User: The target is a bacterial polymerase beta nucleotidyltransferase domain-containing protein: MKYGLPNFTIEQIRGVFARFPEIEKAVLYGSRAKGNYQAGSDIDLTLYGDALTPDLCDKIANELDDLLLPYTIDLSLFDELDHVKLREHIERMGVTFYERAKQYSS

The starting design is an 81-residue minibinder: GLSLEERYKIFRERVREALKRGLEDFEEIENLFEEFRKALKKSGESEEAVKAMRELFKEFVRQTRKEIKEIEKKKEKEKEQ

Backbone model:
């Protein structure tokens, strides 16, 4: 169990991310990253990747929603967050939730 | 055995009962959701029946997420007093 989440739940979410090679990294922030969560707290995730677009983010969010988990998942693109203080907080206090496996493509 | 509709009604009732007790039984809510997701995969009913049930389940999931947030808001308010 990590972040107050069952391993199965973590694997389901990471499984969605793994289907989108545009995702270089997903970072958890908020109460689950800080450790002051409640059992039903939101899962706050932000995505890094130069190839990510708002339309793709919506598609990823829909696939997360289709997991039919009892958690609210708040998904964003890091580069589109308007609040400088939030971006700084994520970079300092966020926890890497998922990172794309390195592939040495030619 | 039970039909998919009968399983859904039992599942929904059990989740609602767990929520009445607050979030102390959140692990049970997770288990109930897992059991019903498995039942959808294994139902053997027509594709149209499964699709219709999946849409009902999606709406119930959204309502359950909202209720969980309201319960947590209520707990936070009580701690502040």

Where do they meet?

Expert: Binder helices 2 and 3 cover the target's Leu68 to Tyr71 loop, a largely nonpolar patch beside the acidic Asp65 and Asp66. They also reach the target's Gln38 to Asp42 loop and Pro6. All structures and binding outcomes here are computed, not measured.

User: With that design as the baseline, what do E34D and R54F do?

Expert: Predicted binding is far weaker. In the baseline, Glu34 on binder helix 2 grazes target Phe8, while Arg54 on helix 3 hydrogen-bonds to the target's Asp66 backbone and rests against Leu68. Phenylalanine cannot make that bond, but the variant has no reliable pose to show which swap matters.

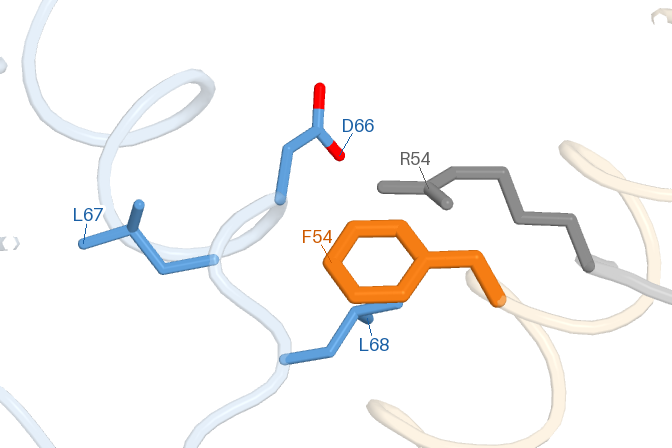
R54F, overlaid on the earlier pose near target Asp66, Leu67 and Leu68, with the old side chain gray, the new one orange and target residues blue. Throughout, dashed lines are the polar contacts of just the one model drawn; some don't hold up in repeat predictions, and the text doesn't count them.

User: What about F26H and F57L?

Expert: This is a much poorer predicted binder. Phe26 on binder helix 2 spans two target loops, touching Ala39, Gly40, Pro70 and Tyr71; the smaller, more polar histidine keeps only Ala39 and Tyr71. Leu57 on helix 3 still meets target Leu68, but binder Phe33 loses target Leu69. Thinner nonpolar coverage may be the cause.

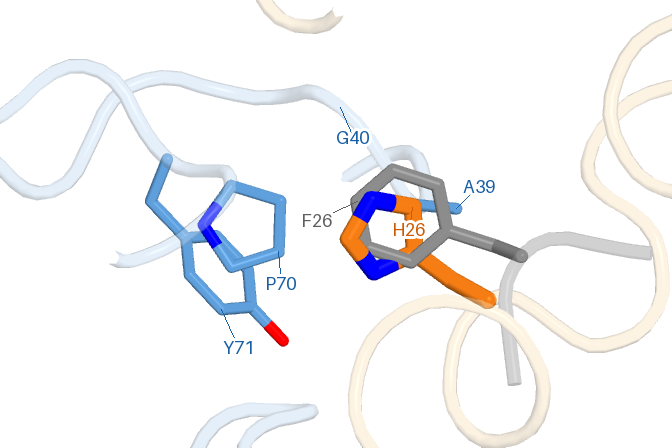
F26H beside target Ala39, Gly40, Pro70 and Tyr71.

User: And E30K with K75L?

Expert: Predicted affinity falls sharply, and the binder cannot be placed with confidence. Glu30 on binder helix 2 lies against target Pro6 and hydrogen-bonds to Tyr71, whereas Lys75 on helix 3 only brushes target Gln38. Replacing a hydrogen-bond acceptor with a positive side chain at position 30 seems the likelier problem.

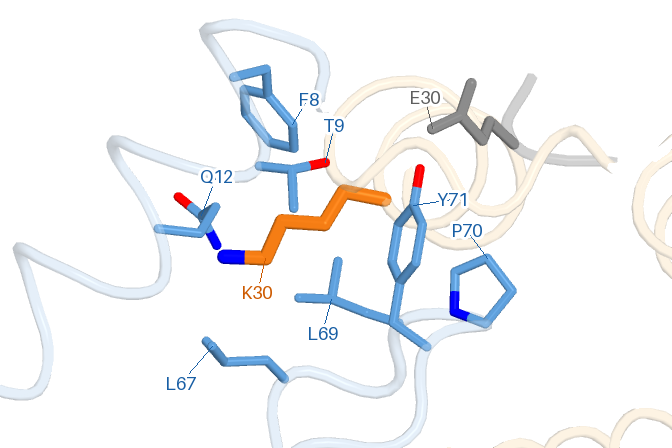
E30K, overlaid on the earlier pose near target Phe8, Pro70 and Tyr71.

User: How do I29M and E30W fare?

Expert: Together they are predicted to be very harmful. Binder Ile29, also on helix 2, normally touches target Pro70. Flexible methionine and bulky tryptophan could upset the fit along that loop, though no dependable pose emerges to support the idea.

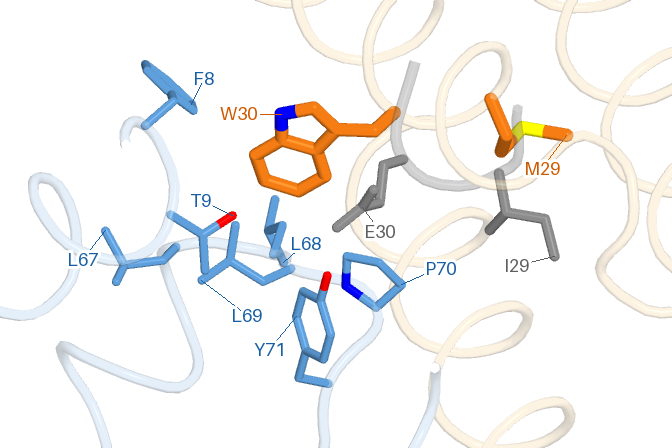
E30W and I29M, overlaid on the earlier pose near target Phe8, Pro70 and Tyr71.

User: What happens with R54K and K58E?

Expert: Predicted binding is much weaker, with the placement uncertain. Lys58 on binder helix 3 forms a salt bridge with target Asp66 and leans on Leu68. Glutamate would bring negative charge to an acidic patch, so repulsion is plausible. Binder Lys54 may also reproduce arginine's backbone bond poorly.

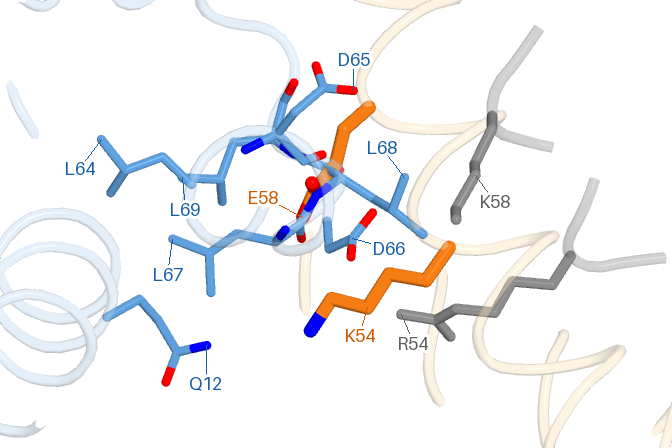
R54K and K58E, overlaid on the earlier pose near target Asp65, Asp66 and Leu68.

User: What about R7K and F57A?

Expert: Predicted affinity rises, and this variant becomes the baseline. Binder position 7, on helix 1, has no lasting target contact with either residue. Ala57 still touches target Leu68, and binder Phe33 and Phe36 now reach it too, while binder Arg54 settles against target Asp66. Binder Val61 and Ile68 lose their contacts with target Leu68 and Gly40, respectively. Removing the ring may let the target's leucine nestle closer to helix 2, although neither swap is tested alone.

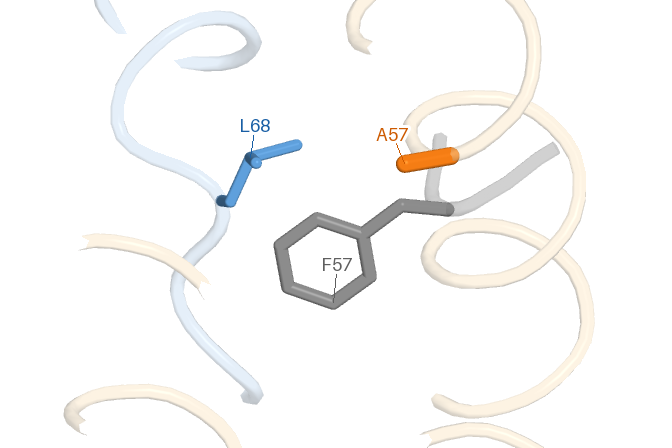
F57A beside target Leu68.

User: And R62D with E76S?

Expert: These helix 3 swaps are predicted to be harmless, without improving on the baseline, which stays. Binder Asp62 gives up arginine's salt bridge to target Asp65, and Ser76 only skims target Gln38, where glutamate makes a hydrogen bond. Both polar links appear dispensable, perhaps because water substitutes readily.

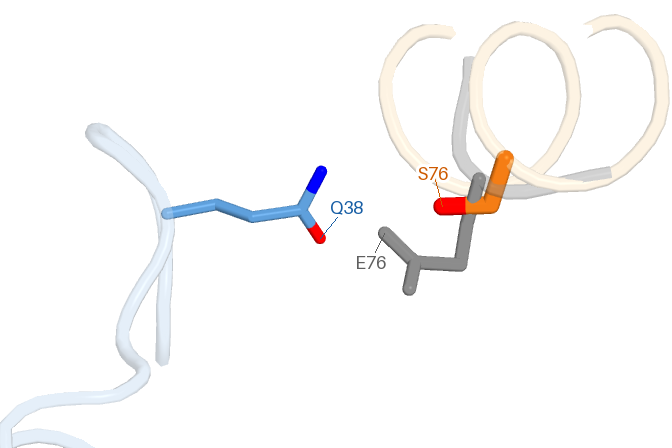
E76S beside target Gln38.

User: What do E55Y and R65W do?

Expert: They make a far poorer predicted binder, with a shifted pose. Arg65 on binder helix 3 pairs with target Asp65, hydrogen-bonds to the Leu69 and Tyr71 backbones, and lies along Pro70 to Thr72. Tryptophan instead sits against target Gln38 to Gly40. On the same helix, Tyr55 removes a negative charge near target Asp66 and touches Leu68, but helix 2 loses contacts with target Leu68 and Leu69. The large rings may displace the binder.

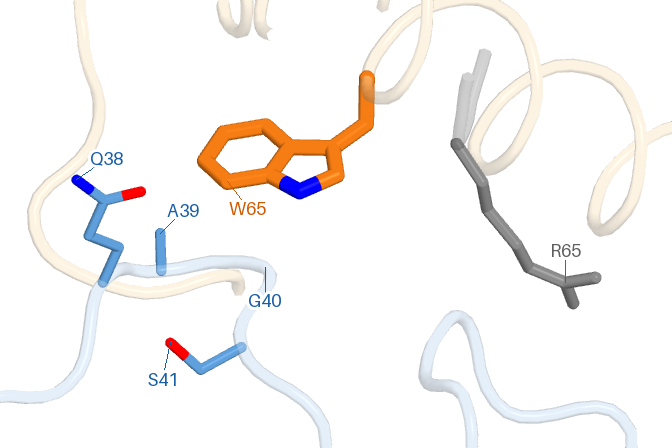
R65W near target Gln38 to Ser41, with the old binder overlaid on the new pose.

User: How about L4I and E72L?

Expert: Predicted affinity is about level, so neither is kept. Binder position 4, on helix 1, makes no consistent contact. On helix 3, Leu72 still touches target Gln38 but forfeits glutamate's bonds to the Gly40 and Ser41 backbones. Binder Ile68 regains target Gly40, so nonpolar contact may offset the lost bonds.

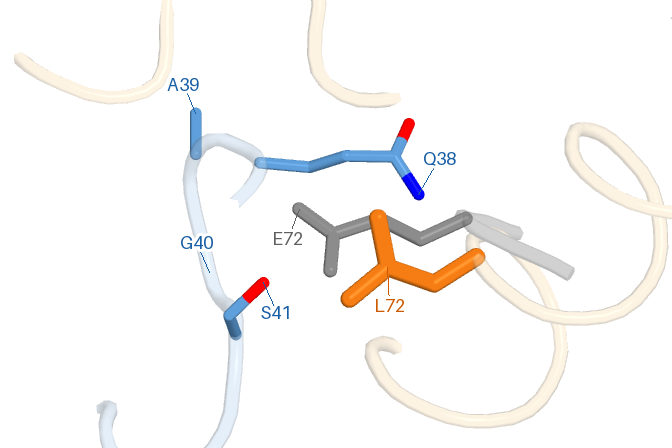
E72L beside target Gln38 to Ser41.

User: And R37M with R65N?

Expert: The pair is predicted to be severely damaging, leaving no trustworthy pose. Arg37 on binder helix 2 touches target Leu68 and donates a hydrogen bond to its backbone, which methionine's side chain cannot do. Binder Asn65 is short and polar, probably replacing neither arginine's reach nor its packing. Either loss could matter.

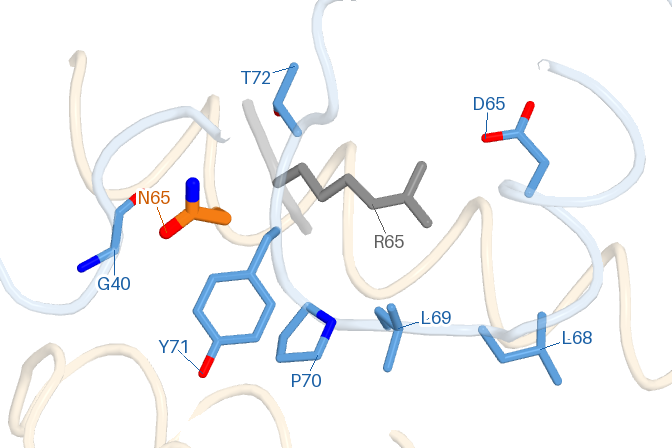
R65N, overlaid on the earlier pose near target Asp65 and Leu68 to Thr72.

User: What about R65I and E72S?

Expert: They are predicted to be tolerated, with no gain, and the baseline stands. Binder Ile65 loses arginine's salt bridge and backbone bonds but stays against target Pro70 and Tyr71. Binder Ser72 scarcely reaches the target, while binder Lys69 gains a hydrogen bond to target Thr72. A compact nonpolar side chain against those rings may be enough at position 65.

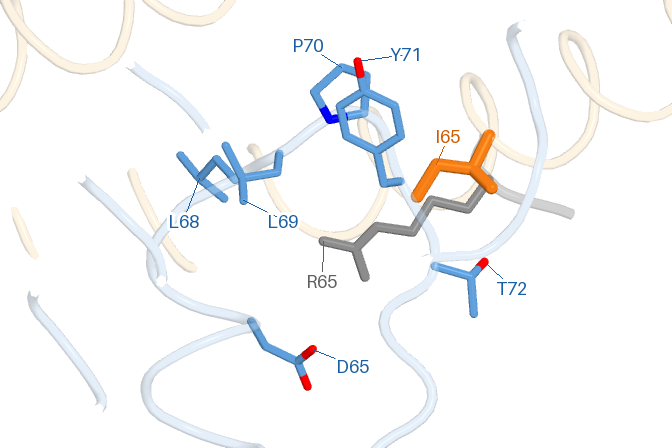
R65I beside target Asp65, Pro70 and Tyr71.

User: What if R54F comes with V61A?

Expert: Predicted binding is essentially unchanged, and neither swap carries forward. Binder Phe54 lies against target Asp66 and Leu68 without the backbone bond, and position 61 on helix 3 has only glancing contact before and after. The bond therefore looks optional here. The earlier R54F result could reflect E34D or the different baseline.

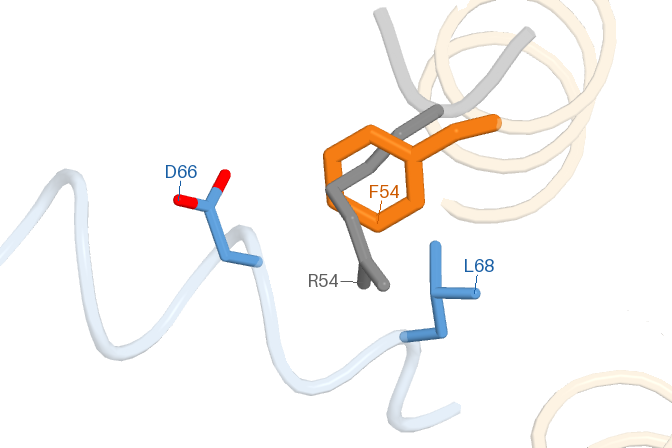
R54F beside target Asp66 and Leu68.

User: How do F33I and I68V fare?

Expert: Predicted affinity falls. Phe33 on binder helix 2 covers target Leu68, Leu69 and Pro70; isoleucine misses Leu69, and binder Ile29, Phe36 and Arg37 also lose packing on that loop. Binder position 68, on helix 3, is marginal with either residue, so losing the broad aromatic face is the likelier cause.

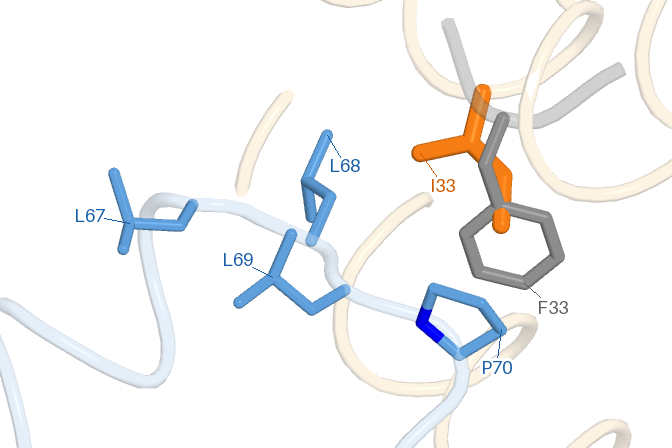
F33I beside target Leu67 to Pro70.

User: And E30R with R37K?

Expert: This variant is a much poorer predicted binder, with no convincing pose. Binder position 30 again turns positive where glutamate bonds to target Tyr71. Binder Lys37 keeps its charge but may miss the target's Leu68 backbone. The result echoes E30K without isolating either swap.

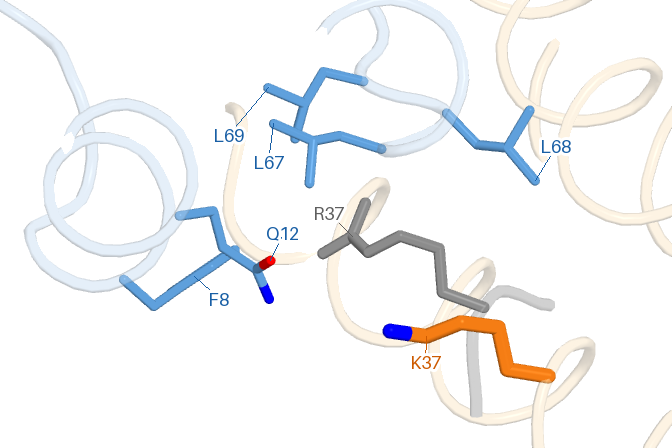
R37K, overlaid on the earlier pose near target Gln12 and Leu68.

User: What do E30D and E72L do?

Expert: They are predicted to be helpful, and both enter the baseline. Binder Asp30 keeps target Pro6 and the Tyr71 hydrogen bond while adding contact with Phe8. Binder Leu72 rests on target Gln38, and binder Val61, Ile68 and Lys69 pick up target Leu68, Gly40 and Thr72, respectively, though a few other contacts lapse. Since E72L is neutral alongside L4I, the shorter acid probably supplies the gain, perhaps by allowing a closer fit.

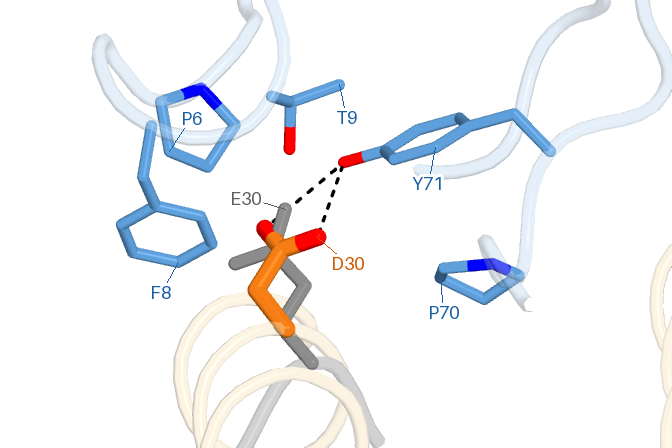
E30D beside target Pro6, Phe8 and Tyr71.

User: What about F33W and L72Q?

Expert: Predicted affinity falls steeply, and no reliable pose emerges. Tryptophan may be too large for the space where binder Phe33 meets target Leu68 to Pro70. Glutamine replaces the leucine beside target Gln38, but binder position 72 accepts polar residues in other variants, making it the weaker suspect.

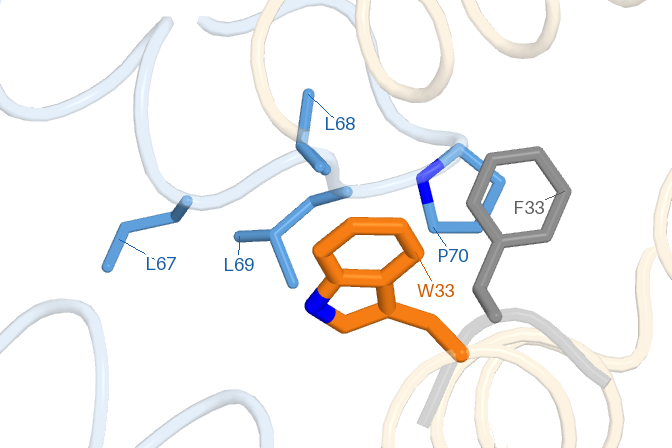
F33W, overlaid on the earlier pose near target Leu67 to Pro70.

User: And L40M with R54Y?

Expert: These are predicted to be highly damaging, leaving the placement unresolved. Leu40 on binder helix 2 only grazes target Leu68, and tyrosine replaces the arginine bonded to the target's Asp66 backbone. Since phenylalanine can be tolerated at binder position 54, the contacts do not explain so large a drop.

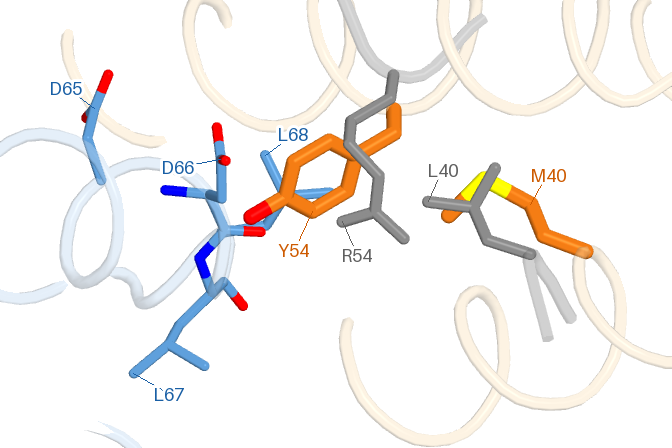
R54Y and L40M, overlaid on the earlier pose near target Asp65 to Leu68.

User: How about D30S and L72I?

Expert: Predicted binding is weaker. Binder Ser30 loses the hydrogen bond to target Tyr71 and only brushes Pro6 and Phe8, while binder Ile29 loses target Pro70. Binder Ile72 touches target Gly40 instead of Gln38. Serine may be too short to stand in for aspartate.

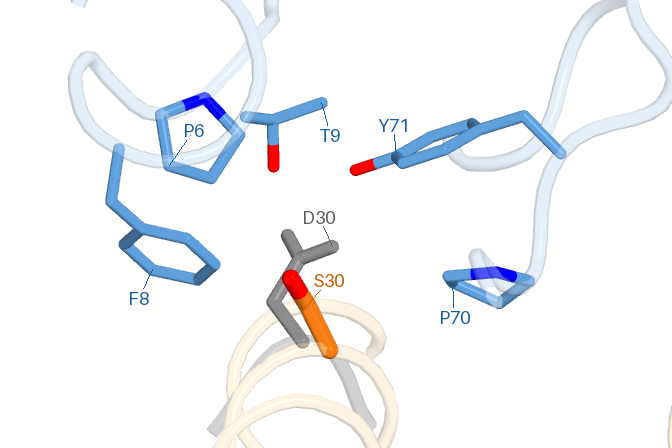
D30S beside target Pro6, Phe8 and Tyr71.

User: What happens with D30W and K75H?

Expert: The result is a poorer predicted binder. Binder Trp30 touches target Pro6, Pro70 and Tyr71, but hydrogen-bonds to Thr9 instead of Tyr71; binder His75 hardly reaches target Gln38. Binder Ile29 and Ala57 lose target Pro70 and Leu68, respectively, suggesting that fitting the large ring costs packing elsewhere.

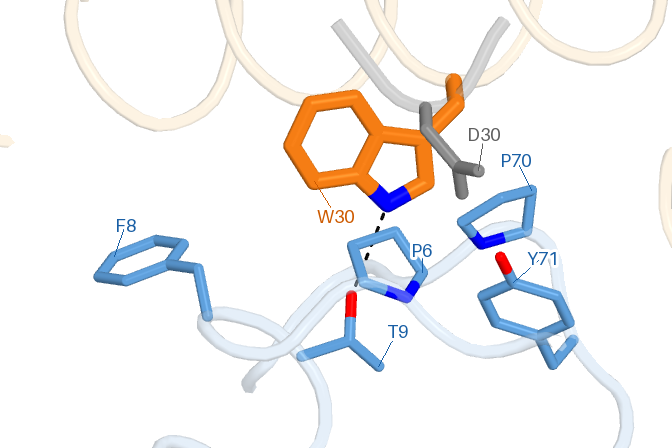
D30W beside target Pro6, Thr9, Pro70 and Tyr71.

User: Which design is best overall?

Expert: The baseline carrying R7K, E30D, F57A and E72L is a far better predicted binder than the start, with a confidently modelled interface: GLSLEEKYKIFRERVREALKRGLEDFEEIDNLFEEFRKALKKSGESEEAVKAMRELAKEFVRQTRKEIKEILKKKEKEKEQ

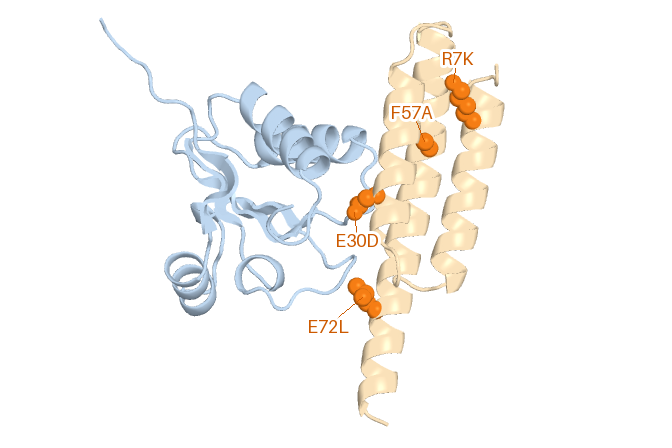
The whole final complex, with the target pale blue, the binder pale orange and side chains that differ from the start as orange spheres.

User: What does this target want from a binder?

Expert: The predictions favor a close nonpolar fit around the target's Leu68 to Tyr71 loop, though paired swaps make each position's preference an inference. On binder helix 2, they favor phenylalanine at 26 and 33, supported by Ile29 and Phe36, and a short acid at 30 to bond with target Tyr71. Binder Arg37 is worth keeping, as both variants replacing it have much weaker predicted binding.

On helix 3, they favor a small residue at 57 to make room for target Leu68, with lysines at 58 and 69 facing target Asp66 and Asp42. Binder position 65 suits arginine or isoleucine lying against target Tyr71. Arginine is the safest choice at 54, while 62, 72 and 76 are more forgiving.

The predictions argue against a positive, bulky or very small residue at binder position 30, histidine at 26, resizing 33, an acid at 58, and tryptophan or asparagine at 65.